Scientist: A single tyrosine stands among the aliphatic and positively charged side chains of this site on archaeal large ribosomal subunit protein uL14.

The target sequence is MRAMSAESVRGLVLGSRMECSDNTGAKVVYIISVFGQKTVRRQIPSAGIGDLINVIVLKGKPEMMRKKFKAVIIRSVIGMRRANGTRVKFDGNACVIVDDDGVPKSTEVKGVVPKEVGERFPKVLGRAAYVI

Our starting minibinder, 65 residues long, is SEEEIIRELQREFRKLNYIVVVDKEDDGSYYVFVLHIDEDEADYVRLDNFKDVEEYLNEVLKELQ

How do they meet?

Colleague: The structures and binding effects here are all computed, with nothing measured by experiment. On the binder's first strand, I19 lies against target I32, and V21 against target Y30 and L58. The backbone of binder V22 hydrogen-bonds to target R17, while D23 and E25 form salt bridges with target R17 and K59, respectively. Binder F33 covers target I56, L58 and R66, and the following loop makes backbone hydrogen bonds to target R66 and K68.

Scientist: What does V21I/F33W do, on the binder's first and second strands?

Colleague: This mutant is predicted to bind better and becomes the current lead. I21 keeps target Y30 and trades L58 for I56. W33 still covers target I56 and L58, but leaves R66 for M65, also hydrogen-bonding to its backbone. Binder Y31 and L35 gain packing and D23 adds a salt bridge to target K59, while binder E41 loses its packing and salt bridge. The larger side chains may fill the hydrophobic patch more fully, though neither can be credited alone.

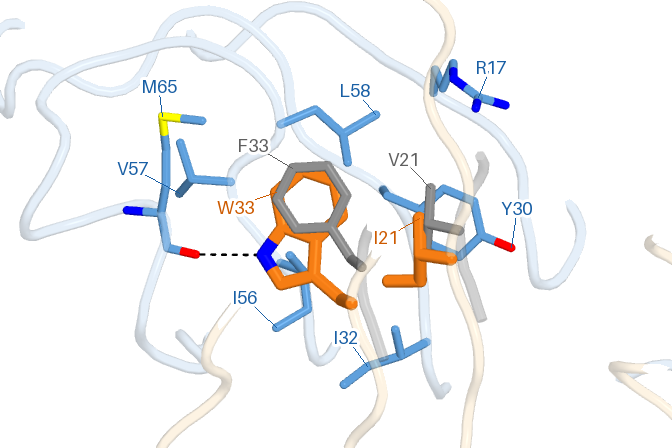
V21I/F33W near target Y30, I56, L58 and M65, with old side chains gray, new ones orange and target residues blue. These views use one predicted model apiece and draw its polar contacts as dashes; some don't hold up in repeat predictions, and the text doesn't count them.

Scientist: And R14K/E25D, in the first helix and first strand?

Colleague: Predicted affinity is about the same, so the current lead stays. Binder position 14 has no lasting target contact either way, and the shorter D25 still pairs with target K59. Both edits preserve charge, which may explain the tolerance.

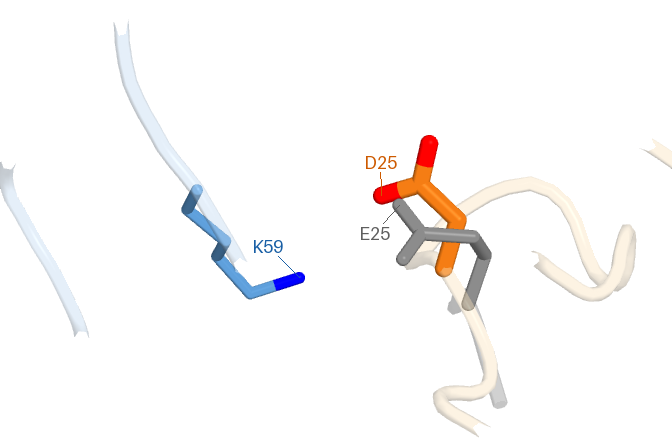
E25D beside target K59.

Scientist: What about E39D/E59R, in the loop and second helix?

Colleague: The pair is expected to enhance affinity, and both edits carry forward. D39 keeps the backbone hydrogen bond to target K68, and binder position 59 stays off the interface. Binder L35 and H36 actually lose contacts with target I56 and K68, respectively, so the contacts don't explain the gain.

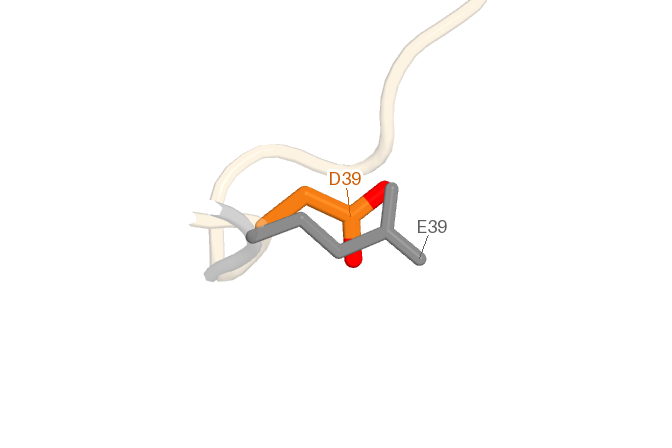
E39D, with no target residue near enough to draw.

Scientist: Suppose two acids become amides, with E25Q/D40N in the first strand and loop?

Colleague: That outperforms the current lead in silico and replaces it. Q25 gives up the salt bridge and only grazes target K59. N40 makes a backbone-to-backbone hydrogen bond with target K68, where D40 had only marginal contact. A better-seated loop may outweigh the lost charge pair, but the two effects aren't separated.

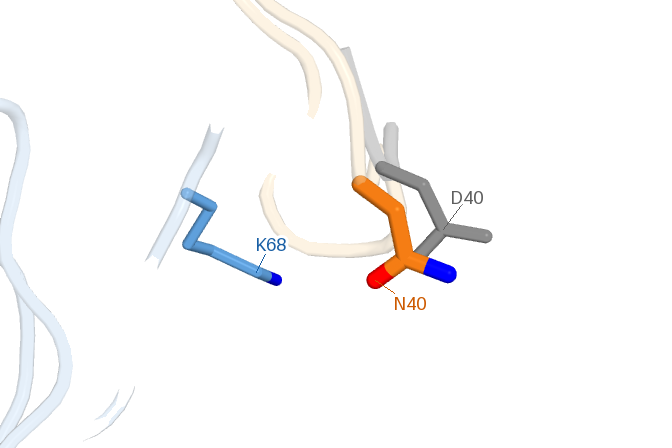
D40N next to target K68.

Scientist: How does Y31F/E41Q fare, in the second strand and loop?

Colleague: It is predicted to bind about equally well and isn't kept. F31 rests on target M65 as the tyrosine does, suggesting the hydroxyl matters little. Binder position 41 only skims the target in either form.

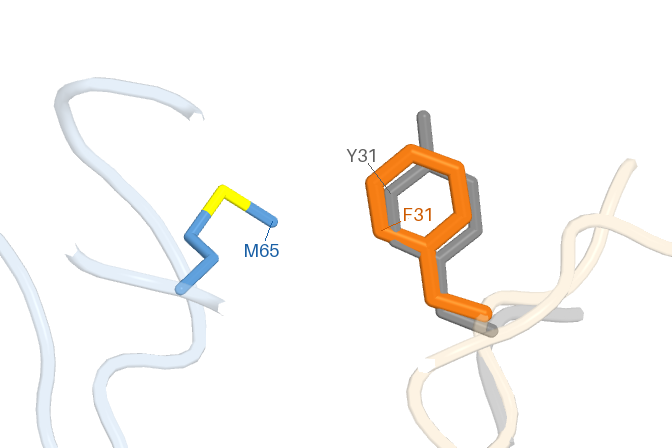
Y31F alongside target M65.

Scientist: In those same segments, what comes of L35A/N40F?

Colleague: It is a far poorer predicted binder and is set aside. L35, back against target I56 in the current lead, loses that contact as alanine. F40 reaches target I32 and I56 while keeping a backbone bond to K68. The binder shifts, and its first strand loses contacts with target I56, R17 and K59. Removing bulk in one place and adding it in another plausibly pulls that strand out of position.

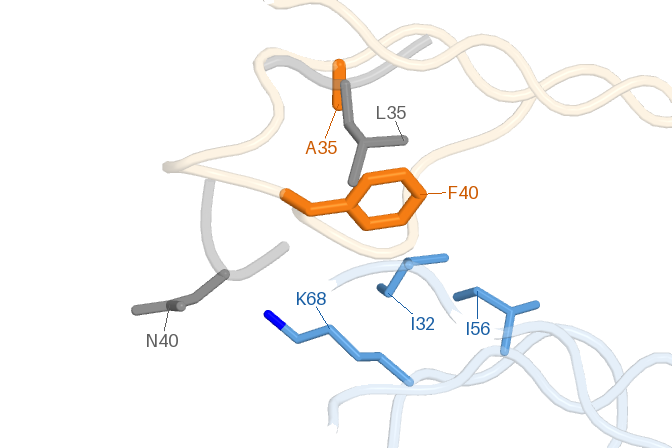
L35A/N40F with target I32, I56 and K68, the old binder overlaid on the new pose.

Scientist: What happens with V22K/D23L on the first strand?

Colleague: It is predicted to destabilize the complex severely, so the current lead stands. Beforehand, the V22 backbone bonds to target R17, and D23 pairs with both R17 and K59. The mutant can't be placed reliably, so its contacts are unknown. Losing an acid and adding a lysine near two positive residues is a likely problem.

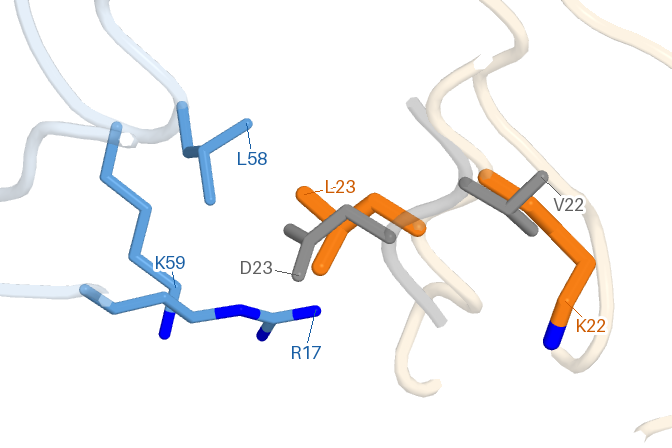
V22K/D23L with target R17, L58 and K59.

Scientist: And K24P, just along that strand?

Colleague: Expected affinity hardly moves, and the edit is dropped. Neither residue makes a persistent target contact. Proline often disrupts strands, but this position seems to accommodate it.

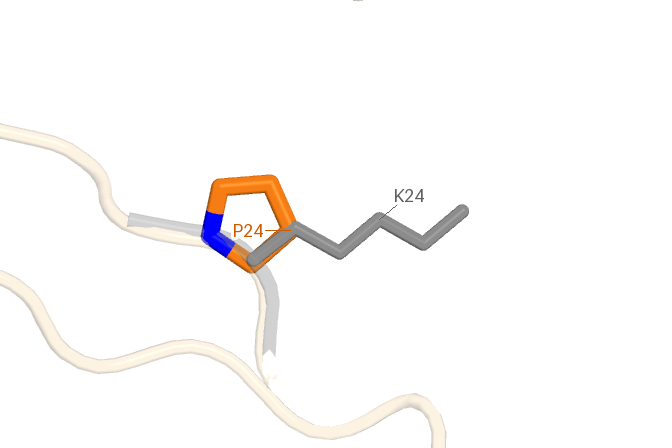
K24P, with no target residue within drawing range.

Scientist: What does Y44L do on the third strand?

Colleague: It is predicted to stabilize the complex and joins the current lead. Leucine lies against target M65 and R66 just as tyrosine does, while binder D43 loses a salt bridge to R66. The smaller side chain may fit more comfortably, though the contacts alone don't show why.

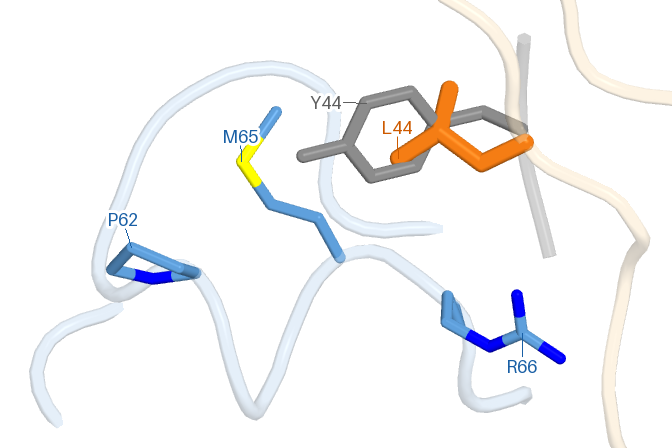
Y44L near target P62, M65 and R66.

Scientist: How about I19S/Q25Y, both on the first strand?

Colleague: That mutant is predicted to bind much worse, and neither edit stays. I19 sits against target I32, which the small, polar serine scarcely reaches. Y25 brushes target L58 and M65 as well as K59, without firm packing. Lost hydrophobic cover is a reasonable explanation, but the tyrosine could contribute too.

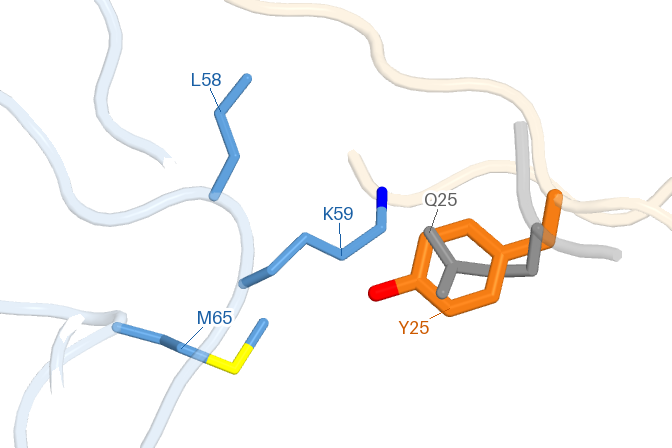
Q25Y with target L58, K59 and M65.

Scientist: What follows from I21F/A42W, in the first strand and loop?

Colleague: It underperforms badly in silico and is discarded. In the current lead, I21 nestles against target Y30 and I56, and A42 pairs backbone to backbone with target R66. No dependable arrangement emerges for the mutant. One or both rings may be too large for these close approaches.

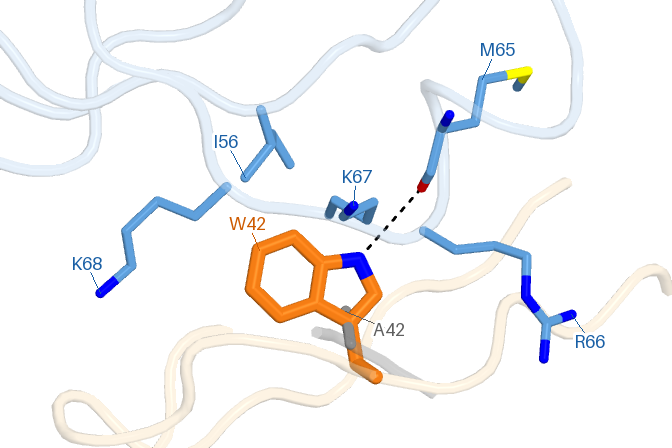
A42W amid target I56, M65, R66, K67 and K68.

Scientist: And E41W, in the loop?

Colleague: Predicted binding is essentially unchanged, so E41 remains. The glutamate only grazes target R66, whereas tryptophan lies against R66 and K67. Extra contact at this position apparently brings no net benefit.

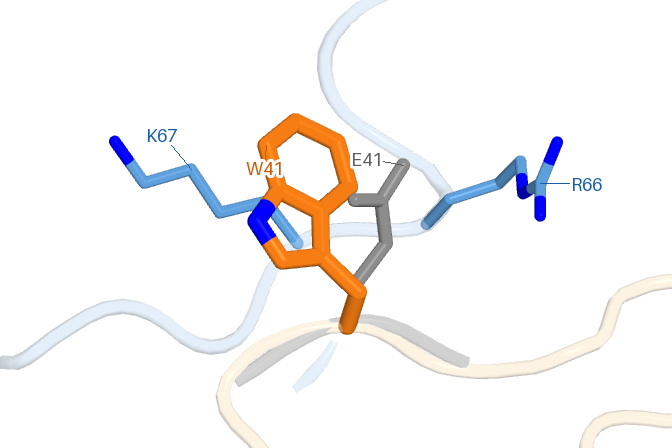
E41W beside target R66 and K67.

Scientist: What about its loop neighbor, with N40K?

Colleague: It comes out level with the current lead in silico and isn't adopted. Lysine keeps the backbone-to-backbone bond with target K68, and binder E41 gains packing against target K67. A bond between main-chain atoms can survive a change of side chain, which probably applies here.

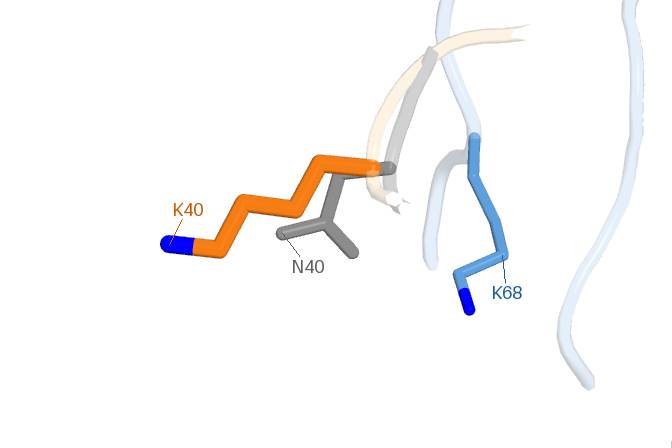
N40K next to target K68.

Scientist: How does I37V/V53A compare, in the loop and second helix?

Colleague: It is a comparable predicted binder, leaving the current lead in place. V37 loses the backbone bond to target K68, and binder position 53 has no regular target contact before or after. Binder W33 also loses its packing against target M65, yet these losses seem tolerable here.

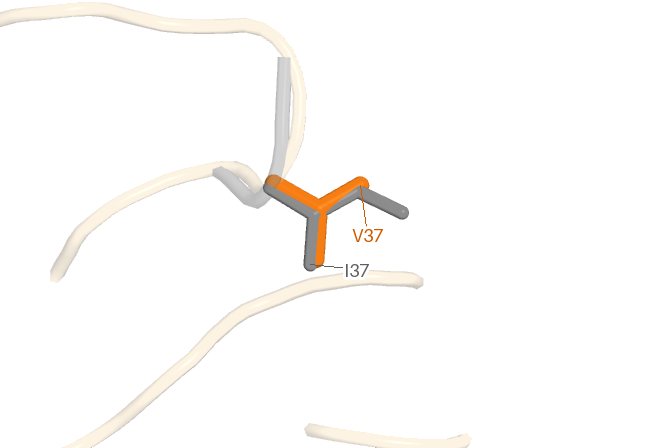
I37V, with no target residue close enough to show.

Scientist: What of Q25Y/L35V, on the first and second strands?

Colleague: Those edits are expected to reduce affinity and aren't carried forward. Where Q25 skims target K59, tyrosine again adds only glancing contacts with L58 and M65. Valine loses leucine's contact with target I56, probably through shorter reach. Both mutants containing Q25Y also trim a hydrophobic contact, so the tyrosine's own effect remains unresolved.

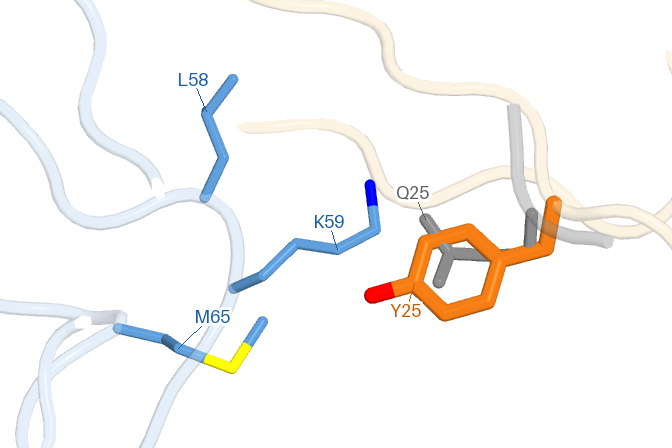
Q25Y near target L58, K59 and M65.

Scientist: And W33Y/I37V, in the second strand and loop?

Colleague: This one is predicted to bind far worse, so the current lead holds. Y33 hydrogen-bonds to the backbone of target L58 instead of M65, and touches L58 and R66 while leaving I56 and M65. Binder Y31 and L44 lose target M65 too, and D23 loses target K59. V37 keeps its backbone bond to target K68. Since I37V is tolerated alongside V53A, W33Y is the likelier cause, though it never appears alone.

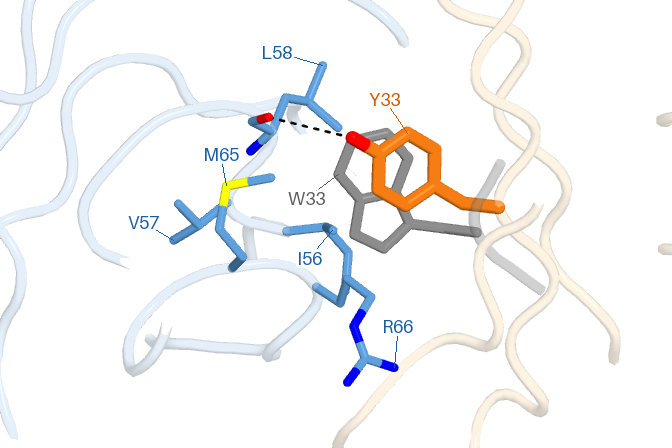
W33Y with target I56, V57, L58, M65 and R66.

Scientist: Which design comes out best overall?

Colleague: The one carrying V21I/E25Q/F33W/E39D/D40N/Y44L/E59R. It is predicted to bind far better than the start, with a confidently modelled interface.

Its sequence is SEEEIIRELQREFRKLNYIVIVDKQDDGSYYVWVLHIDDNEADLVRLDNFKDVEEYLNRVLKELQ

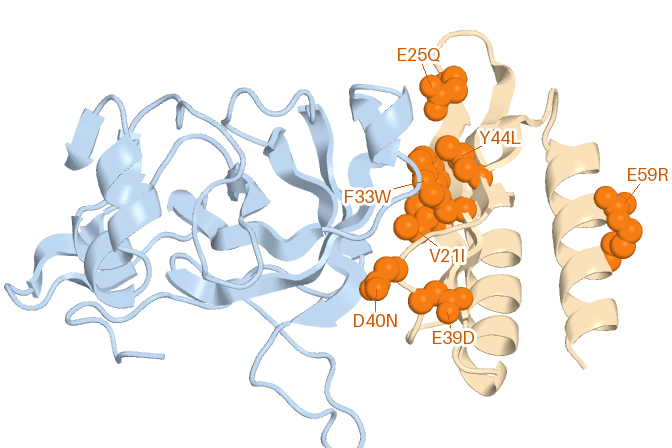
The whole final complex, with the target pale blue, the binder pale orange and side chains that differ from the start as orange spheres.

Scientist: So what does this target want from a binder?

Colleague: The predictions favor a fitted hydrophobic face with polar bonds around it. At its center, binder W33 covers target I56, L58 and M65 and bonds to the M65 backbone. Medium-sized aliphatic residues surround it: I19 on target I32, I21 on target Y30 and I56, L35 on target I56, and L44 on target M65 and R66. Either tyrosine or phenylalanine serves at binder position 31.

They also favor an acid at binder position 23, pairing with target R17 and K59, while one at 25 seems dispensable. Backbone bonds run from binder V22 to target R17, from binder 37, 39 and 40 to target K68, and from binder A42 to target R66. Binder positions 24 and 41 tolerate varied side chains.

The things to avoid are inferred from paired edits: shrinking binder 19, 33 or 35, replacing the acid at 23 while adding a positive neighbor, and putting bulky rings at 21, 40, 42 or possibly 25.